# Designing a minibinder against the methyltransferase TsaA

A tyrosine on a β-strand marked the site chosen on tRNA-Thr(GGU) m(6)t(6)A37 methyltransferase TsaA, with charged side chains and a cysteine- and serine-containing loop nearby. The binder was a helical protein of 81 residues. All structures and binding effects described here were computed, so however plausible they look, none was measured.

Target sequence: MSEFKILPIGTVHCSRSEVIDDDWDKEESYIELSHEIPVESLEGLKDFSHIEVFYIFDKVDPNTIVYKSERPRENPDWPKIGIFAQRKKARPNRIGATIVELLRIDGRKIFVKSLDAIDGTPVIDIKPVFKEYLPRQNVVQPRWSEELMRDYWTH

Starting binder: GVEELIKKLEEILERMRKDGDSGAVEVRIIIKLVEYYVETGKEKYLKRIERFLRSLEKEASNEDEYKAVKVVKRLLRELKR

The two are predicted to dock like this:
Amino acid sequence: MSEFKILPIGTVHCSRSEVIDDDWDKEESYIELSHEIPVESLEGLKDFSHIEVFYIFDKVDPNTIVYKSERPRENPDWPKIGIFAQRKKARPNRIGATIVELLRIDGRKIFVKSLDAIDGTPVIDIKPVFKEYLPRQNVVQPRWSEELMRDYWTH
Amino acid sequence: GVEELIKKLEEILERMRKDGDSGAVEVRIIIKLVEYYVETGKEKYLKRIERFLRSLEKEASNEDEYKAVKVVKRLLRELKR
Repeated sequence: MSEFKILPIGTVHCSRSEVIDDDWDKEESYIELSHEIPVESLEGLKDFSHIEVFYIFDKVDPNTIVYKSERPRENPDWPKIGIFAQRKKARPNRIGATIVELLRIDGRKIFVKSLDAIDGTPVIDIKPVFKEYLPRQNVVQPRWSEELMRDYWTH
Repeated sequence: GVEELIKKLEEILERMRKDGDSGAVEVRIIIKLVEYYVETGKEKYLKRIERFLRSLEKEASNEDEYKAVKVVKRLLRELKR
């Protein structure tokens, strides 16, 4: 069994300091690039309208991590769903991944919109969005997930 | 008072957004934190406002950014009374 060491490459700065499930579309924040990473790593990134941010839900209690299945948000109207068919925070390795609008880059600050991470969240990677990596066919998802996401971005 | 200083900061923010000023995001964050402090009284919000103020002040390079720093400093004095 192998272990991997992953170090943050940046940190989220925003007004929210507590985990909130909804209303992320208007959230404006920035990622501050770690001083251990050369600023030249951002060259060319400003030419993309969107980036994908990979981050760690570092405030999730390790004792609450789901390895099997449970009802999303403990909603009795929704089925038991395996953890890898959900996007909840209390998951193995606690990785979040969100495609966000890139507003601008200024020095070590990467300004974004709609990043669903709270203040202080460690960022482990940033990738530009190429449209060729997005789904090339219509996306299908179960009804419970549509209901769960109804207010997630806008309220 | 606090209310007038928030309004002044919002006016500066509007100009910064129109100009594409990167400091606008930090000013917006500060405004939200001030609102959270007024609503809750929790000391943690003052410390976070101070953190973002230091960041804004360190990188301030134009008139609106300098004005925003001044207004936030006055706002902090009023909030701490």

In the starting model, the binder's second helix lay across target Glu28, Tyr30 and Ser15, while its third helix faced target His13, Asp119 and Lys109. The loop before the second helix reached target Arg104, Asp106 and Phe111. Each design was made from the current lead and compared with it, beginning with this starting binder.

## D21R/I29V

The D21R/I29V design ranked far lower than the starting binder, and no reliable complex was predicted. Binder Asp21, in the loop, had only grazed target Arg104, whereas Ile29, in the second helix, had packed against target Cys14, Ser15 and Tyr30. Valine is one carbon shorter and may have left a gap there, while the new arginine may have been repelled by target Arg104. The two effects could not be separated.

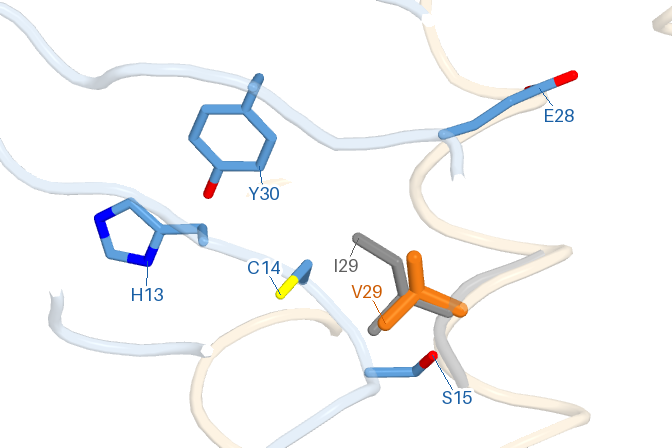
I29V beside target His13, Cys14, Ser15, Glu28 and Tyr30, with the old side chain in gray, the new one in orange and the target's residues in blue. The close-ups each come from a single predicted structure, whose polar contacts are dashed; the description keeps to bonds found in a majority of the models.

## I29T/R48Y

I29T/R48Y was a much poorer predicted binder, with no dependable placement on the target. Threonine put a smaller, polar side chain into the space that Ile29 had filled. In the third helix, binder Arg48 had hydrogen-bonded to target Ser17 and the backbone of Cys14 and Ser15, and had formed a salt bridge with target Asp119. Tyrosine lacks the charge and the multiple donors for such a network, so either mutation could have been costly.

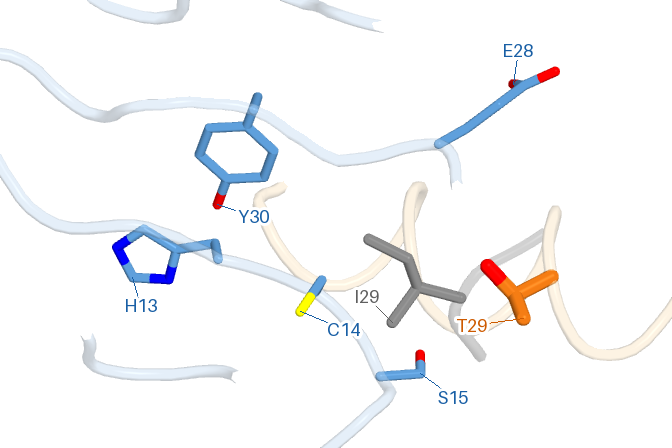
I29T with target His13, Cys14, Ser15, Glu28 and Tyr30.

## R17I/V25I

By the score, R17I/V25I was inferior to the current lead. Binder Arg17, in the first helix, had formed a salt bridge with target Glu28, while isoleucine made no lasting contact. Val25, in the second helix, had packed against target Glu28, Ser29 and Phe111, but the larger Ile25 kept only Phe111. Binder Arg28 picked up a salt bridge to target Glu28, apparently without making up for these losses.

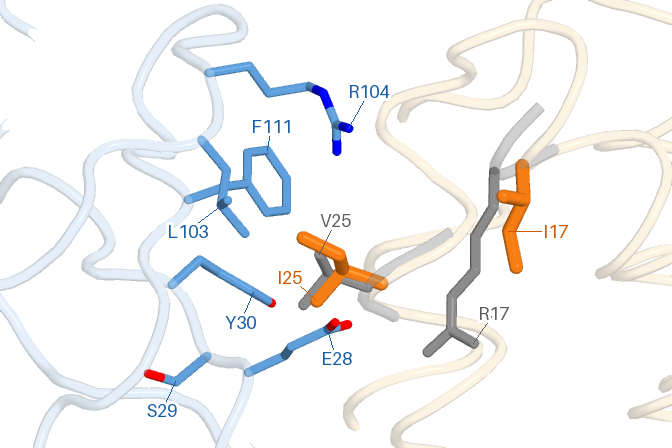
R17I and V25I near target Glu28, Ser29, Tyr30, Leu103, Arg104 and Phe111.

## S22Y/I29V

Combining S22Y with I29V gave a design that ranked far lower, and its binding mode was uncertain. Binder Ser22, in the loop, had nestled against target Arg104, Asp106 and Phe111 and hydrogen-bonded to Asp106. A tyrosine ring may have been too bulky to keep that arrangement. However, I29V had also been part of an earlier design that fell sharply, so tyrosine could not be assigned the loss.

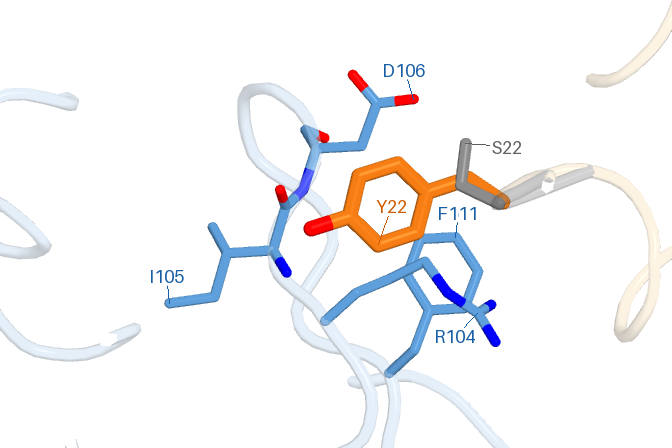
S22Y with target Arg104, Ile105, Asp106 and Phe111, with the variant laid onto the earlier design's pose.

## R17Q/L33F

R17Q/L33F was far inferior by the score and yielded no trustworthy complex. Glutamine removed the charge with which binder Arg17 had paired with target Glu28. Leu33, in the second helix, had rested against target Ser15, where a rigid phenyl ring might have crowded the target's loop. Neither explanation was isolated.

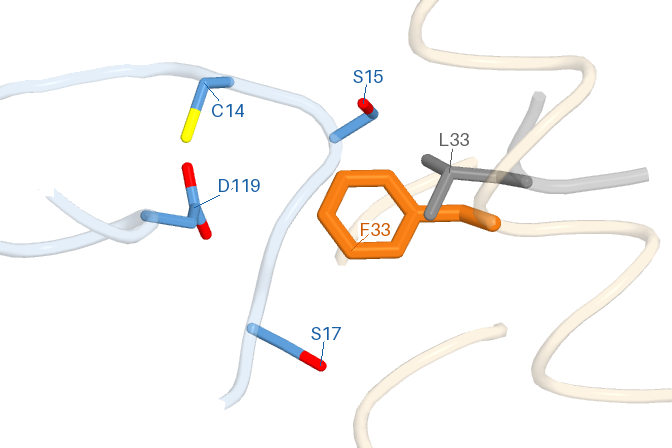
L33F beside target Cys14, Ser15, Ser17 and Asp119.

## K44H

K44H ranked about level with the current lead and was not adopted. Binder Lys44, in the third helix, had formed a salt bridge with target Glu18. The shorter, mostly neutral histidine only brushed target Ser17, and binder Arg48 gained packing against that same serine. The salt bridge therefore seemed dispensable, as exposed ion pairs often are because water competes for both partners.

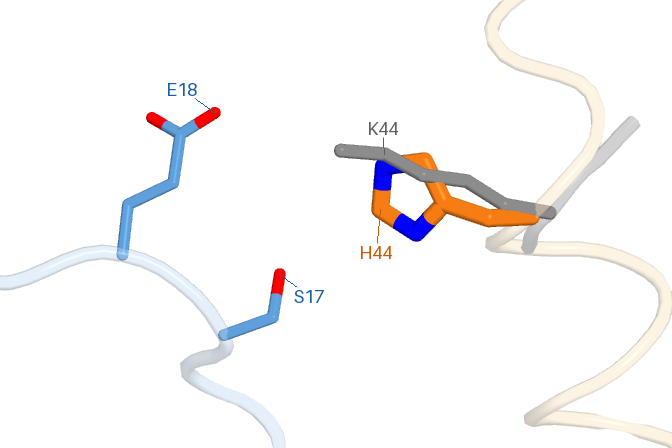
K44H with target Ser17 and Glu18.

## G20E/R48T

The G20E/R48T design was a poorer predicted binder. Binder loop position 20 made only glancing contact with target Arg104, whether it held glycine or glutamate. Thr48 scarcely reached target Asp119 and kept none of the arginine's hydrogen bonds or its salt bridge. Elsewhere, binder Lys42 paired with target Glu18 and binder Phe52 gained packing on target Cys14, while binder Ile29 lost contact with target Tyr30. The missing Arg48 network was the likelier cause, although replacing a flexible loop glycine could also have mattered.

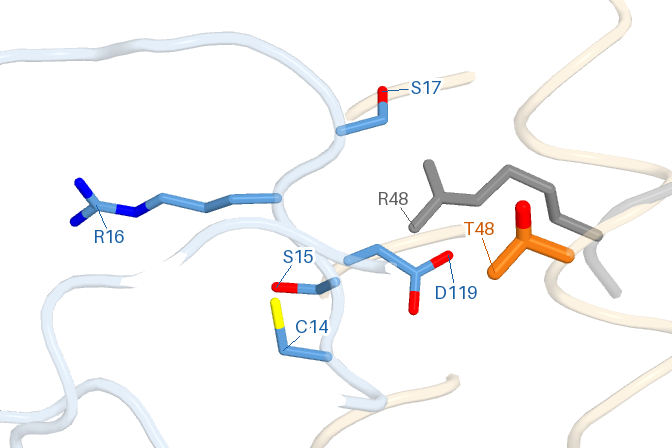
R48T with target Cys14, Ser15, Arg16, Ser17 and Asp119.

## E26F/R48M

With E26F/R48M, the design ranked far lower and could not be placed on the target with confidence. Binder Glu26, in the second helix, had packed against and hydrogen-bonded to target Tyr30 and formed a salt bridge with target Lys109. Phenylalanine could supply neither polar interaction. Methionine retained much of Arg48's length but none of its charge or side-chain donors. Every replacement of Arg48 thus accompanied a decline, though always alongside a second mutation.

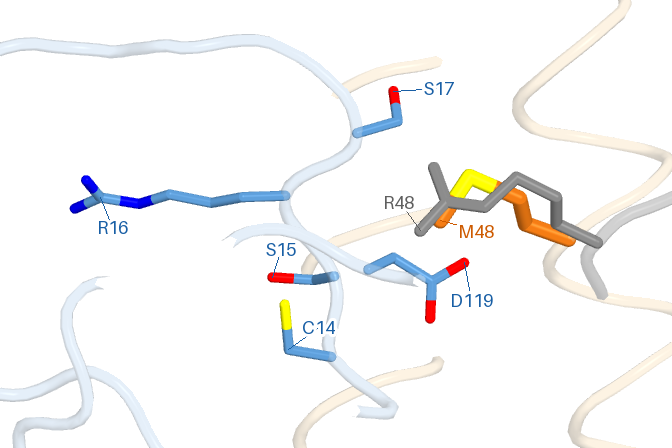
R48M with target Cys14, Ser15, Arg16, Ser17 and Asp119.

## L33M

L33M alone made a much poorer predicted binder, leaving no convincing bound model. Binder Leu33 had packed only against target Ser15, and methionine is similarly hydrophobic, so the contacts did not explain so large a drop. Leucine's branched shape may have suited this spot or supported the binder's own helix packing, which would also fit the result for the design containing L33F.

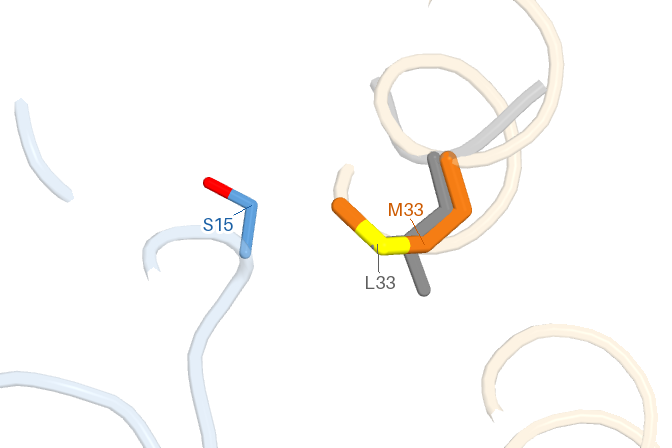
L33M next to target Ser15.

## S22W

S22W proved inferior by the score. The tryptophan in the binder's loop packed against target Leu103, Arg104 and Phe111, but gave up the serine's packing and hydrogen bond with target Asp106. Binder Arg28 also gained a salt bridge to target Glu28, and binder Arg48 gained packing on target Ser17. These additions did not compensate, suggesting that a small hydrogen-bonding residue suited this corner better than a large aromatic one.

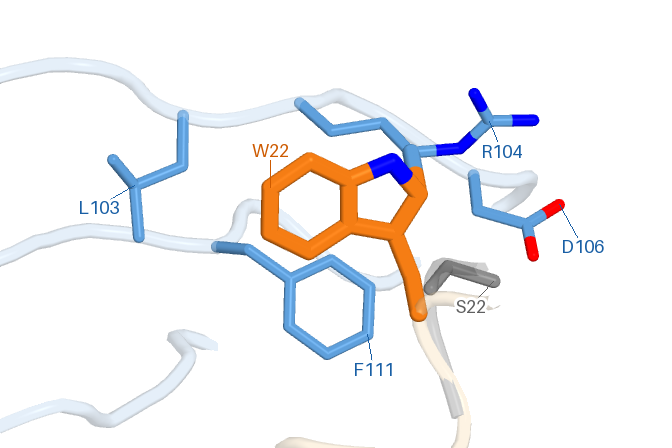
S22W with target Leu103, Arg104, Asp106 and Phe111.

## K32F

The single mutation K32F ranked far lower, and the predicted complex became unreliable. Binder Lys32, in the second helix, had packed against target Ser15 without a salt bridge. Lysine can lay its flexible carbon chain against a surface while keeping its charged tip in water. A rigid, nonpolar ring may have been unable to fit as well against this small polar residue.

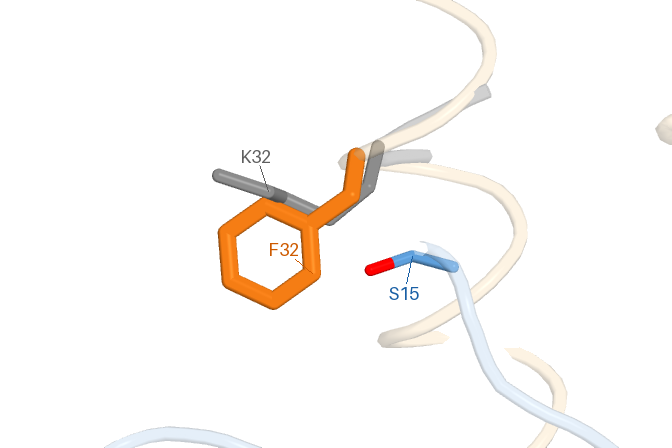
K32F next to target Ser15.

## E26Q

As a predicted binder, E26Q was about equal to the current lead, which stayed in place. Binder Gln26 still packed against target Tyr30, but lost both the hydrogen bond to it and the salt bridge to target Lys109. Those polar interactions apparently contributed little overall, and a negative charge was not required at this position.

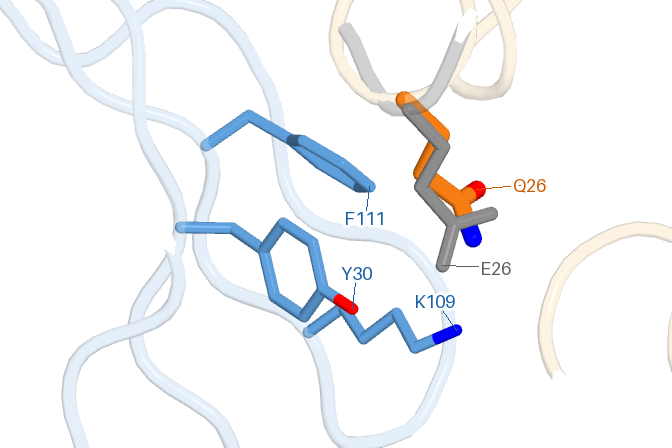
E26Q with target Tyr30, Lys109 and Phe111.

## F52R

F52R was far inferior by the score, with no well-defined position on the target. Binder Phe52, in the third helix, had packed against the rings of target His13 and Tyr30. Arginine probably lost that aromatic fit and brought a charge into a spot where shedding its water would be costly.

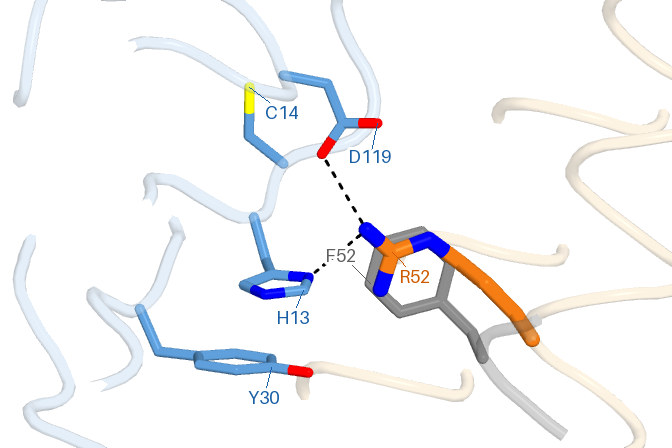
F52R with target His13, Cys14, Tyr30 and Asp119.

## S22E/E59H

The S22E/E59H pair ranked far lower and produced no credible binding mode. Glutamate placed a longer, negative side chain where binder Ser22 had hydrogen-bonded to target Asp106, which probably invited repulsion. Binder Glu59, in the third helix, had also been close to target Asp106, but formed a salt bridge with target Lys109. Histidine would have removed both that repulsion and that ion pair, so its share of the outcome was unclear.

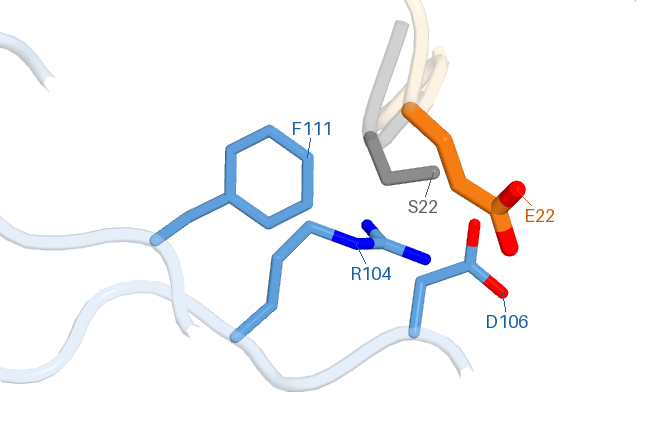
S22E with target Arg104, Asp106 and Phe111.

## E26R/R28Y

E26R/R28Y was a far better predicted binder and became the current lead. Both mutations lay in the second helix. Binder Arg26 gave up the glutamate's hydrogen bond and salt bridge, and packed against target Tyr30 and Lys109 despite sharing the lysine's charge. Binder Arg28 had made no consistent contact, whereas Tyr28 packed against target Glu28.

Elsewhere, binder Tyr36 gained a hydrogen bond to target Ser15. Binder Ser22 lost its packing on target Arg104, and the hydrogen bonds from binder Arg51 to target His13 and from binder Ser55 to target Lys109 disappeared. Broader packing may have outweighed the lost polar contacts, consistent with the indifference to charge seen with E26Q. Neither mutation was tested alone, so the gain belonged to the pair.

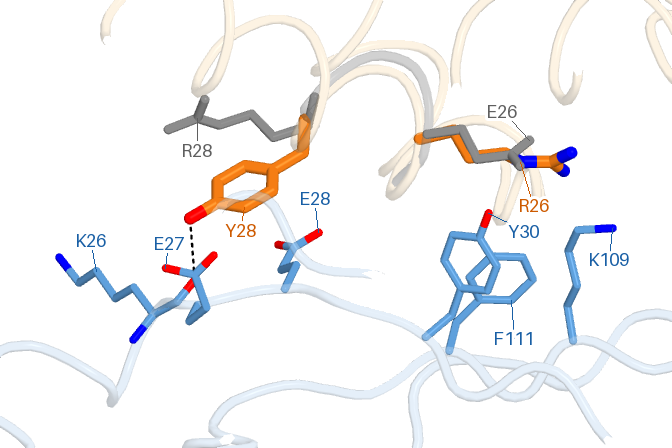
E26R and R28Y with target Lys26, Glu27, Glu28, Tyr30, Lys109 and Phe111.

## A24S

Added to E26R/R28Y, A24S ranked higher and was carried forward. Neither alanine nor serine at this position in the binder's second helix made persistent contact with the target, so the contacts did not explain the gain. A hydroxyl near the start of the helix might have steadied the neighboring loop, but that remained conjecture.

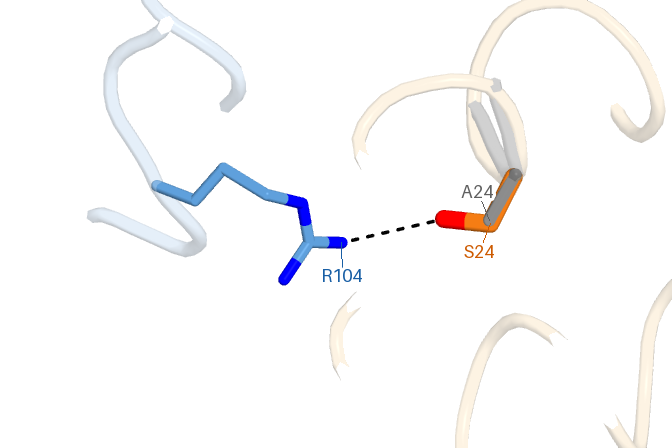
A24S near target Arg104.

## The final design

The best design overall carried A24S/E26R/R28Y. It ranked far higher than the starting binder, and its interface was predicted with confidence. In this model, binder Tyr28 packed against both Glu27 and Glu28 of the target, and binder Ser22 again touched target Arg104.

Final binder: GVEELIKKLEEILERMRKDGDSGSVRVYIIIKLVEYYVETGKEKYLKRIERFLRSLEKEASNEDEYKAVKVVKRLLRELKR

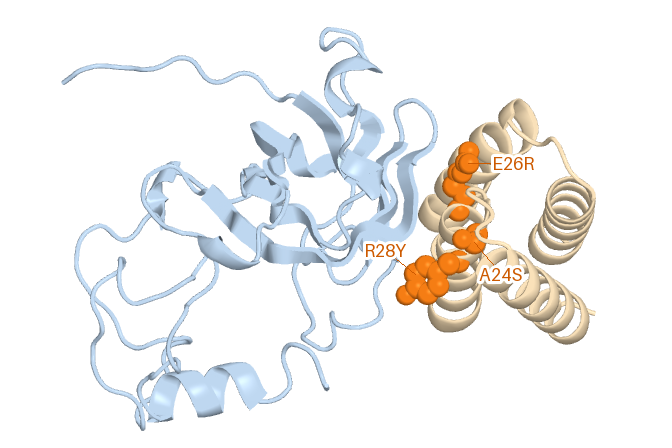
The whole final complex, with the target in pale blue, the binder in pale orange and the side chains that differ from the start as orange spheres.

## What the predictions favored at this site

The predictions favored close packing around target Tyr30 and Ser15. Single mutations gave the clearest support for an aromatic Phe52 against target His13 and Tyr30, for Leu33 and the flexible Lys32 against target Ser15, and for a small, hydrogen-bonding Ser22 beside target Asp106. Paired mutations pointed less firmly to keeping binder Ile29 and Val25 for their fit, Arg48 for the target's loop backbone and Asp119, and Arg17 for target Glu28.

The gains came from a long Arg26 over target Tyr30 and Lys109 together with an aromatic Tyr28 against target Glu27 and Glu28, and then from Ser24. The salt bridges from binder positions 26 and 44 appeared optional. The changes to avoid, according to the predictions, were bulky or acidic residues at binder position 22, a ring at 32, arginine at 52, even a mild replacement of Leu33, and probably any shortening of Ile29 or loss of Arg48.